Designing a minibinder against MobC

The target is the mobilization protein MobC from Gammaproteobacteria.

Target sequence: MNVKDIEYLRQLVNRFSGFNSPTDTQKLLIALGNKKDRTAEDDKKVSILLKAEKKAEELHTARQKARDLVGAEKQAARKLETRKKVIWGSALKTASISNPKIAQLMRKLYDEGYVSDKDKDAVKGDYEAIPSSSIP

Starting binder sequence: SEFEKEEIKEEIKEKIKELEELLKKKEKEADGEDEKDFIKLAKKIVKAAKKLDLKEAKKYFKKMKKYKYQFKDQGYQDIYYDSKELVKLLEELQ

Predicted starting complex, target first:
């Protein structure tokens, strides 16, 4: 066995020896890795098992990378959606300063329950600053 | 931004539901001590996440790391990934 395989075997034996219920494959790797005088047949078994474990680790890593990519896309989408809400809210607020119909619309949104109960206190000052009627 | 924090809280709720469904399925199948211990750790992470408790969730995820490569079944791997992502969402919320 080459140096890389010997080190990888030692790493896996250390890891798997910490498990309470290792799989049959993991148990076999532990037994072979702890064997003082491995035969050529033993080394062939180790080679097969290490190759299988390496491929499983590579697949696991690839799956993690794919999930990280999806998570980054979700984060970007969330930031965009939050930005859209701020943009529209800012435009509405700005327009309400100079447009009485838009100001009354904001008051109506508050009155008709489009502002959640938990958020009403935060915007109550803005609401109370809008006249309850625009009749001159 | 408070808008982003509310979106993150909603994503945490959705991840909790997803993880709870996975845990329910795997709890029925688990017959080994390591599988049961892994499931218990994930349940503790869910409980911490429902309280938005990053410190406690990180504590239990640290203990889950030894299982990263132990299970070949994709269901257990998905529980590990969901638990990790839940901790990341809690970090973003801070």
């Amino acid at each position: 066995m080459n140096v890389k395989d010997i080190e990888y075997l030692r790493q896996l034996v250390n890891r798997f020896s910490g498990f309470n219920s290792p799989t049959d494959t993991q148990k076999l790797l532990i037994a072979l890795g702890n064997k003082k005088d491995r035969t050529a047949e033993d080394d062939k078994k180790v080679s097969i098992l290490l190759k299988a474990e390496k491929k499983a680790e590579e697949l696991h890593t690839a799956r993690q990378k794919a999930r990280d990519l999806v998570g980054a896309e979700k984060q970007a989408a969330r930031k965009l959606e939050t930005r859209k809400k701020v943009i529209w809210g800012s435009a509405l607020k700005t327009a309400s300063i100079s447009n009485p119909k838009i100001a009354q619309l904001m008051r109506k949104l508050y009155d008709e329950g489009y502002v959640s109960d938990k958020d009403k206190d935060a915007v109550k000052g803005d609401y109370e600053a809008i006249p309850s009627s625009s009749i001159p | 931004s408070e808008f982003e924090k509310e979106e993150i809280k909603e994503e945490i709720k959705e991840k909790i539901k997803e993880l709870e469904e996975l845990l329910k399925k795997k709890e029925k199948e688990a017959d080994g001590e390591d599988e049961k211990d892994f499931i218990k750790l994930a349940k503790k992470i869910v409980k911490a996440a429902k309280k938005l408790d990053l410190k406690e969730a990180k504590k239990y995820f640290k203990k889950m790391k030894k299982y990263k490569y132990q299970f070949k079944d994709q269901g257990y791997q998905d529980i590990y990934y969901d638990s990790k992502e839940l901790v990341k969402l809690l970090e973003e919320l801070q």

All structures and binding effects described here are computed, not measured.

In trial 1, if the binder mutation K66M is made, binding to the target is likely to be comparable. The lysine, in the binder's third helix, only grazes target F19, and methionine just brushes target G18 and F19. Neither side chain appears close enough to contribute much, and the starting design remains the current lead.

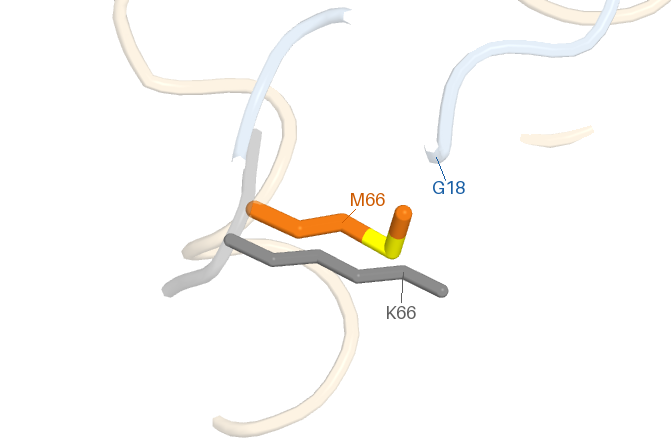
K66M is shown near target G18, with the old side chain in gray, the new one in orange and the target's residues in blue. Dashes in these pictures mark polar contacts in a single prediction; the text goes by what most predictions agree on, which may be fewer bonds.

When G32N is modeled in trial 2, the complex is stabilized. The glycine sits in the loop before the binder's second helix and makes no lasting contact with the target. Asparagine rests against target S21, so the gain probably comes from placing a small polar side chain against an exposed target loop. This variant becomes the current lead.

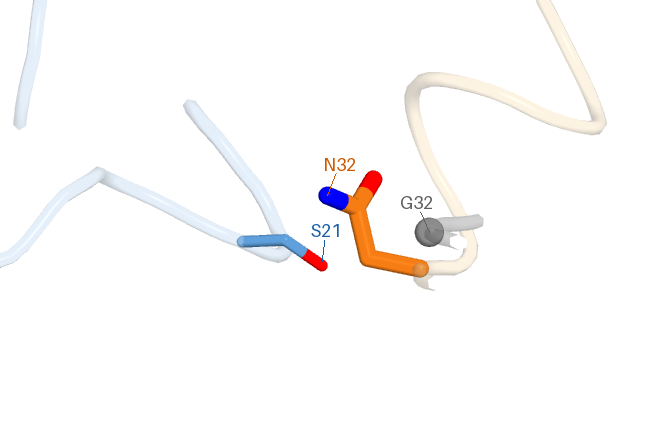
G32N is shown with target S21.

Trial 3 combines E18D/Q70Y/K88R, which is predicted to bind worse than the current lead. Binder residue 18 loses a marginal contact with target R67. In a binder loop, Y70 still lies against target F19, but a hydrogen bond to the target's S21 backbone replaces the one to Q26. Binder R88 comes near target R78, where like charges may repel, and binder E85 loses its salt bridge to target R67. Any of these changes could contribute, and none of the mutations is kept.

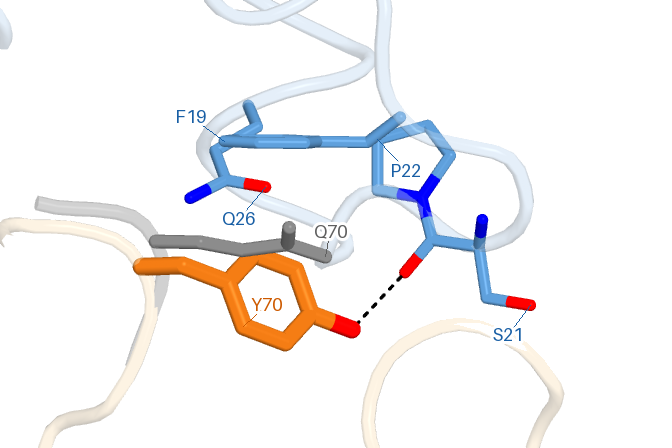
Q70Y is shown with target F19, S21, P22 and Q26.

With E11Y/Y81D in trial 4, the binder is expected to grip the target less well. Y11, in the first helix, still touches target R78 but cannot form the glutamate's salt bridge. In the fourth helix, the original Y81 lies against target H60, R63, Q64 and R67. Aspartate hydrogen bonds to H60 and pairs with the charge of R67, but covers much less of this surface. The new salt bridge apparently cannot repay the combined losses, and the variant is dropped.

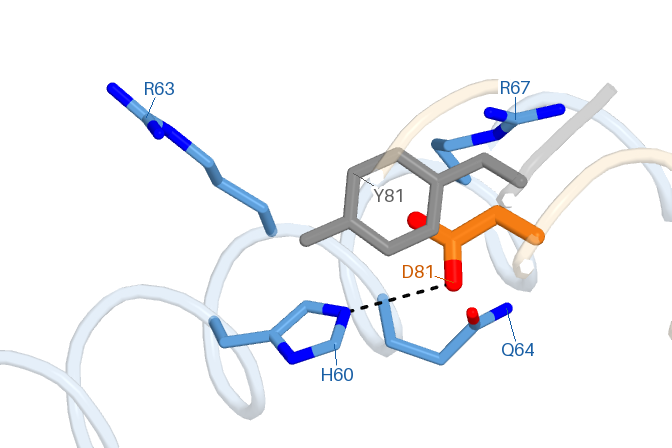
Y81D is shown with target H60, R63, Q64 and R67.

Trial 5 sets E11Q/D34L against the current lead, and the predicted advantage goes to the current lead. Q11 lacks the charge to form a salt bridge with target R78. Binder D34, in the second helix, hydrogen bonds to target N20 and to the backbone of N20 and S21. Leucine has no polar side-chain atoms and leans on target F19 instead. The binder shifts, and its N32 leaves target S21. Either lost polar interaction could explain the result.

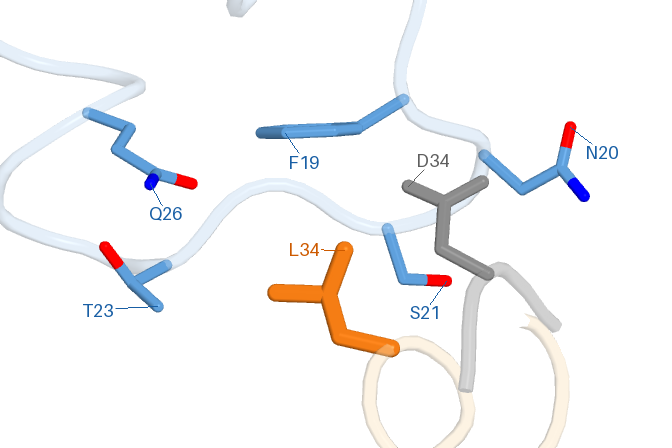
D34L is shown with target F19, N20, S21, T23 and Q26.

If Y81S is made, as in trial 6, binding is likely to be poorer. Serine hydrogen bonds to target Q64 and touches R67, but no longer reaches H60 or R63. This mutation stands alone, so it suggests that a small polar group cannot replace the broad surface of the ring. The current lead keeps its tyrosine.

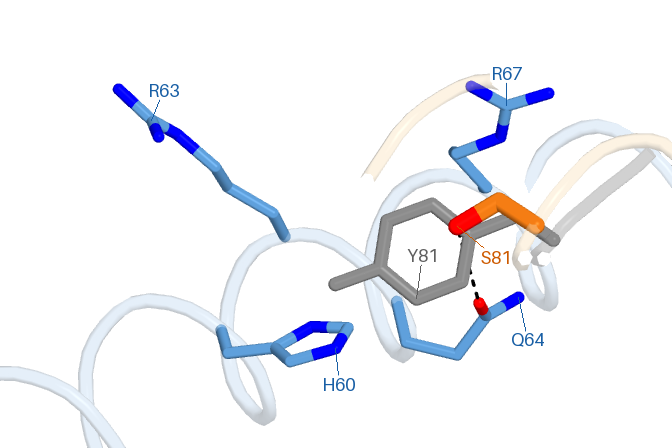
Y81S is shown with target H60, R63, Q64 and R67.

When S1D/D82Y is modeled in trial 7, the complex is destabilized. The binder's first residue gives up only a faint contact with target T82. Binder D82, in the fourth helix, forms a salt bridge with target R67, whereas tyrosine finds no stable partner. The binder also shifts, and its E7 and I8 no longer rest on target R78. The lost charge pair is a plausible cause, though it is not tested separately. Both mutations are discarded.

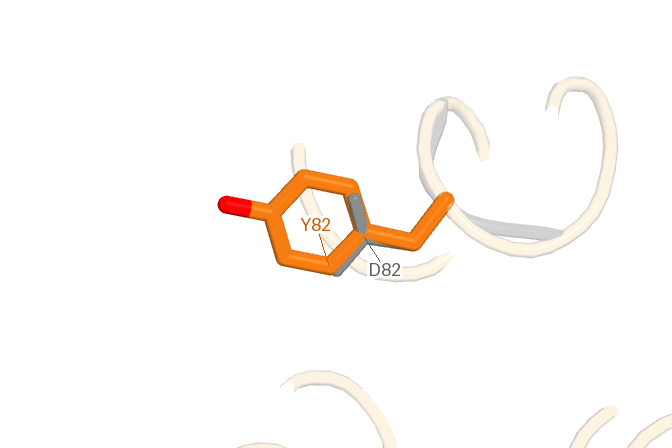
D82Y is shown with the old binder laid onto the new pose and no target residue close enough to be drawn.

Trial 8 tests I8T, which is predicted to bind far worse than the current lead. The isoleucine, in the first helix, rests against target R78, and threonine does not hold that contact. Binder Y81 also loses touch with target R63. An arginine has a hydrocarbon stem beneath its charged tip, so a nonpolar partner may suit it better than a hydroxyl-bearing one, although this alone hardly explains so large a drop. I8 stays.

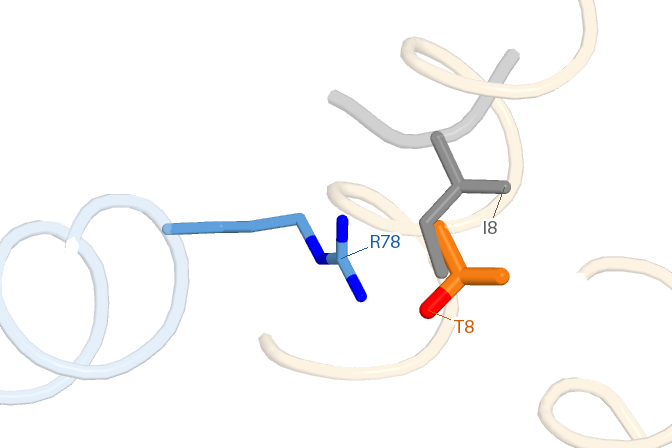
I8T is shown with target R78.

With E7D/Y81P/E85L in trial 9, the expected grip is far weaker, and the binder can no longer be placed reliably on the target. In the current lead, binder E7 pairs with target K85, binder E85 pairs with target R67, and binder Y81 covers the patch around target H60. Proline removes the aromatic ring and may distort the fourth helix, while leucine removes a charge. The individual effects cannot be separated, and the variant is dropped.

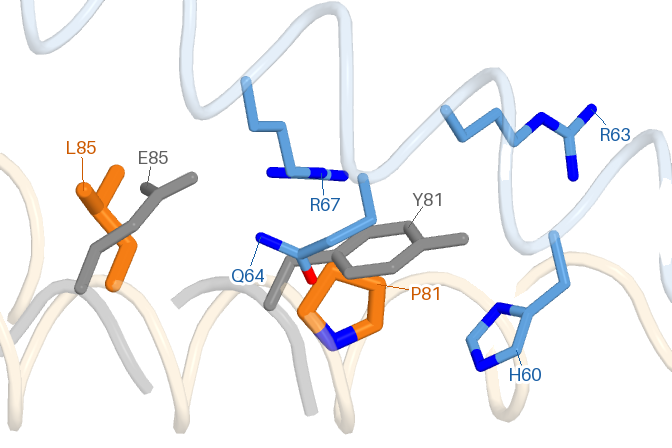
Y81P and E85L are shown with target H60, R63, Q64 and R67.

Trial 10 compares Q70T/D82L/E85R with the current lead, which has a large predicted advantage. The variant has no dependable binding position, so only the old contacts offer clues. Binder Q70 lies against target F19, and binder D82 and E85 both form salt bridges with target R67. Replacing these acids with leucine and arginine plausibly turns attraction into repulsion, and the shorter threonine may add to the loss. Nothing is carried forward.

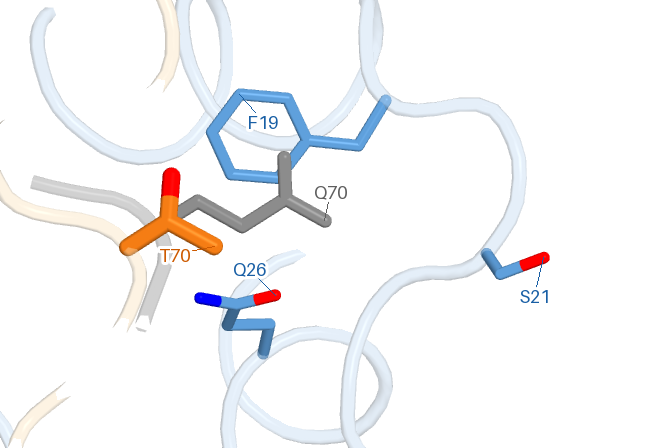
Q70T is shown with target F19, S21 and Q26.

If S1A/K15Q/K68N is made, as in trial 11, binding is likely to be poorer. Binder residue 1 loses a slight contact, and Q15 removes a positive charge near target R67, which ought to help. Binder loop residue 68 still hydrogen bonds to target H60, though no longer through its own backbone. Elsewhere, binder Y69 leaves target R15, and binder E85 loses its salt bridge to target R67. These indirect losses may outweigh any relief from repulsion, and the current lead stands.

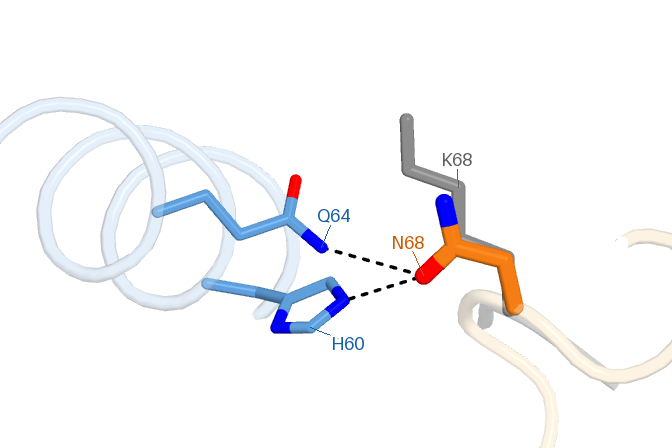
K68N is shown with target H60 and Q64.

When N32D/Y69D is modeled in trial 12, the complex is strongly destabilized, and no trustworthy arrangement emerges. In the current lead, binder N32 touches target S21, and binder Y69, in a loop, rests on target R15, E57 and H60. Aspartate at 69 removes a broad ring and could bring a negative charge next to E57. That is a reasonable explanation, but the new charge at 32 may also matter. Neither mutation is kept.

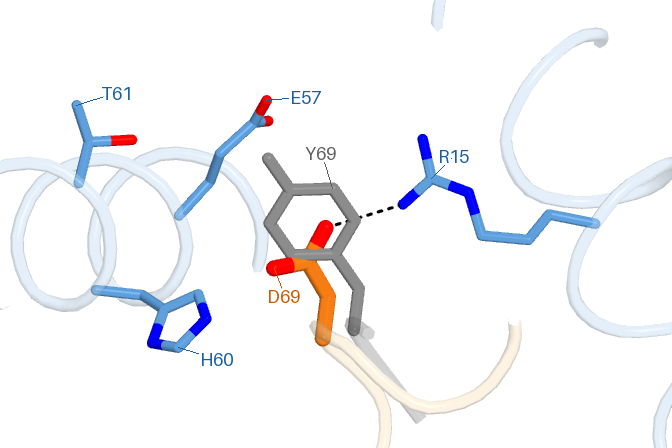
Y69D is shown with target R15, E57, H60 and T61.

Trial 13 introduces E4R/D34N, which is predicted to bind far worse than the current lead, again without a reliable placement. Binder E4 lies at the edge of the interface near target K79, where arginine could be repelled. Asparagine at binder position 34 keeps the aspartate's shape but not its charge, which may weaken the hydrogen bonds to target N20 and S21. Either could be responsible, and the variant is discarded.

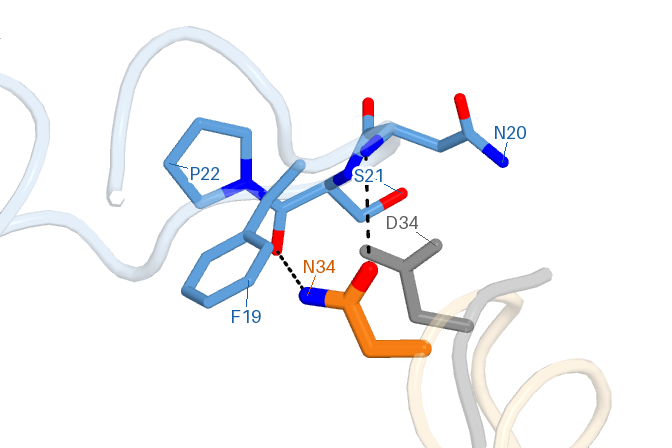
D34N is shown with target F19, N20, S21 and P22.

With K72R/Y81F in trial 14, the binder is expected to grip the target better. In a binder loop, R72 keeps the salt bridge to target E53 and also lies against target A56. F81 gives up the tyrosine's hydrogen bonds to target H60 but still covers H60, R63, Q64 and R67, suggesting that the ring matters more than the hydroxyl. Binder Y67 also gains contact with target F19. The credit belongs to the pair, and both mutations enter the current lead.

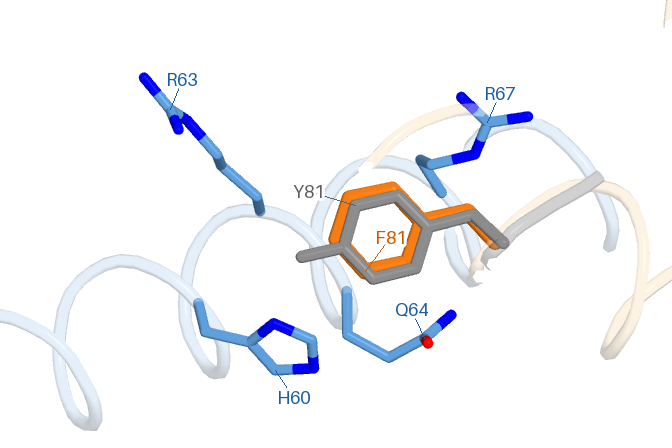
Y81F is shown with target H60, R63, Q64 and R67.

Trial 15 sets I8V against the current lead, and the predicted result is a tie. Valine, though shorter, still rests on target R78. It is about the size of the threonine that fared so poorly here, which suggests that nonpolar character matters more than length at this position. The current lead retains isoleucine.

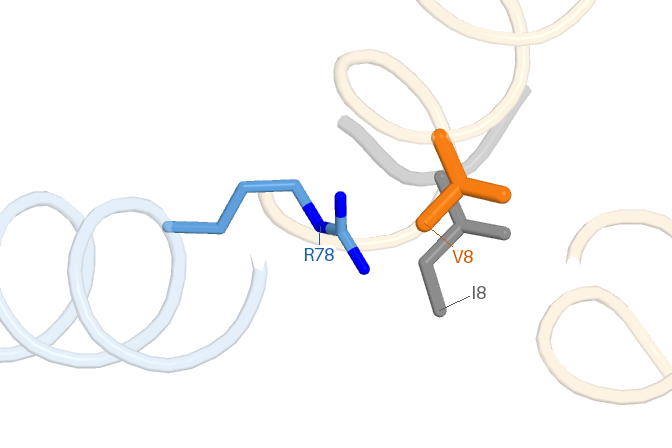
I8V is shown with target R78.

If E4N/F81E is made, as in trial 16, binding is likely to be far poorer. Binder N4 only skims target T82. E81 touches target Q64 and R67 but leaves H60 and R63, and the backbone of binder K68 loses its hydrogen bond to target H60. The result fits the other trials that remove the aromatic ring at 81, although the loss of the acid at position 4 may contribute. Both mutations are dropped.

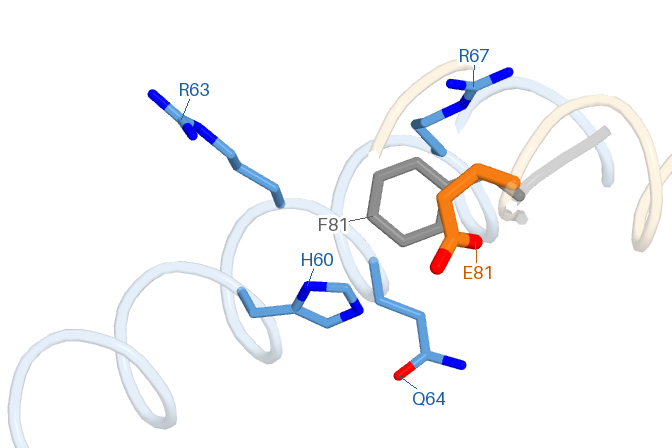
F81E is shown with target H60, R63, Q64 and R67.

When E2D/E7S/K84R is modeled in trial 17, the complex is stabilized. Binder residue 2 stays clear of the target in either form. Binder S7 still touches target R78 but gives up the salt bridge to target K85. In the fourth helix, R84 keeps the lysine's contact with target Q64 and adds a salt bridge to target D68. This new pair is an appealing explanation, but no variant isolates it. The whole set passes into the current lead.

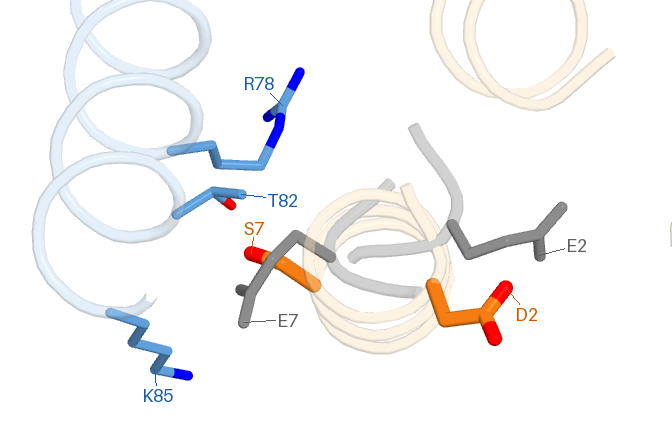
E7S and E2D are shown with target R78, T82 and K85.

Trial 18 tests Q74E, which is predicted to bind about as well as the current lead. Binder Q74, in the fourth helix, hydrogen bonds to target R63, whereas glutamate simply lies against it. Binder D78 gains a salt bridge to target R63, while binder E33 loses a backbone hydrogen bond to target S21. The gains and losses seem to cancel, and the mutation is not kept.

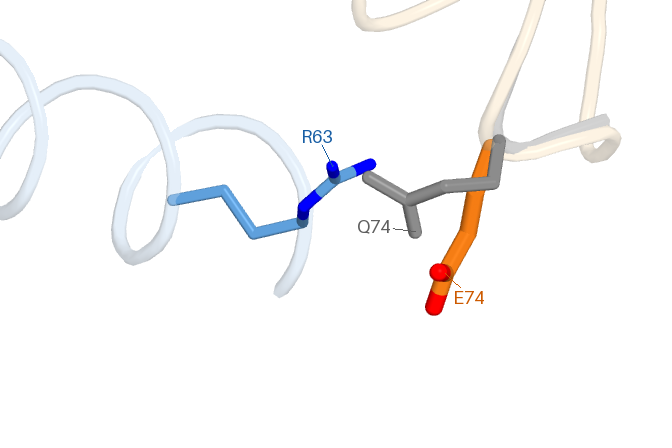
Q74E is shown with target R63.

With F3D/Q74E in trial 19, the expected grip is about the same. Binder F3, near the start of the first helix, is only loosely in touch with target T82 and K85, and aspartate forms a salt bridge with K85. Binder E74 now just grazes target R63. The added charge pair brings no clear benefit, perhaps because it lies at the exposed rim of the interface, and the current lead is unchanged.

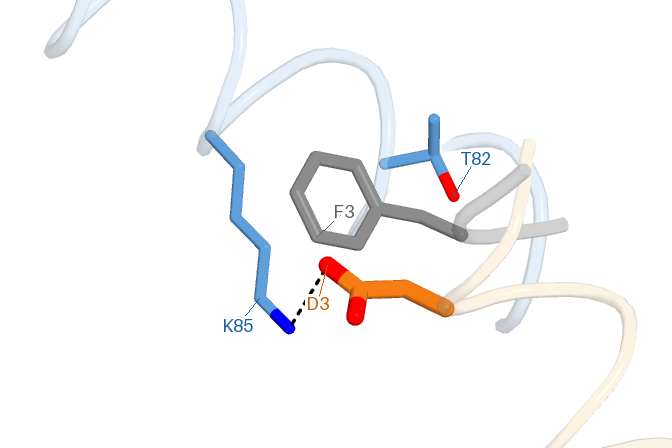
F3D is shown with target T82 and K85.

The best design is the one from trial 17, which carries E2D/E7S/G32N/K72R/Y81F/K84R. It is predicted to bind far better than the starting design, and its interface is modeled with confidence.

Final binder sequence: SDFEKESIKEEIKEKIKELEELLKKKEKEADNEDEKDFIKLAKKIVKAAKKLDLKEAKKYFKKMKKYKYQFRDQGYQDIYFDSRELVKLLEELQ

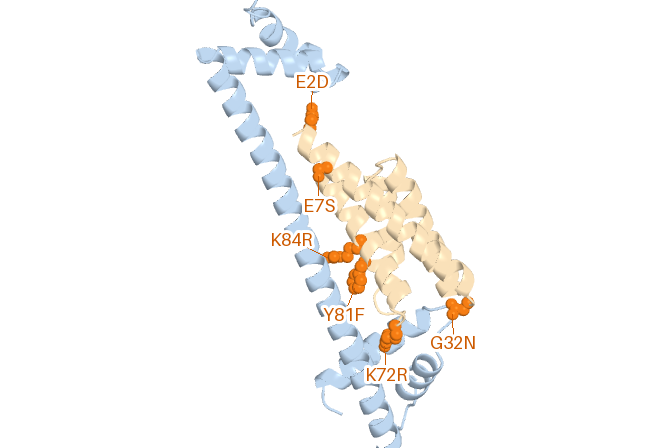
The whole final complex is shown with the target in pale blue, the binder in pale orange and the side chains that differ from the start as orange spheres.

Against MobC, the predictions favor an aromatic ring at binder position 81, spread across target H60, R63, Q64 and R67, and a nonpolar isoleucine or valine at position 8, against target R78. They also favor a small side chain such as asparagine at position 32, touching target S21. These preferences have the most direct support, since each position is tested by a single mutation.

Evidence from combined mutations is less certain. It favors keeping acids at binder positions 82 and 85 for target R67, and at 11 for target R78, with arginines at 72 and 84 for target E53 and D68. It also supports aspartate at 34 for the target's N20 and S21 loop, tyrosine at 69 near target H60, and glutamine at 70 against target F19.

The changes to avoid are small, acidic or helix-breaking residues at binder position 81, threonine at 8, and probably new positive charges facing target R67, R78 or K79. Binder positions 3, 66 and 74 tolerate the substitutions tried. An extra salt bridge does not guarantee a gain, and the predictions favor designs that add contacts while preserving the aromatic and nonpolar packing.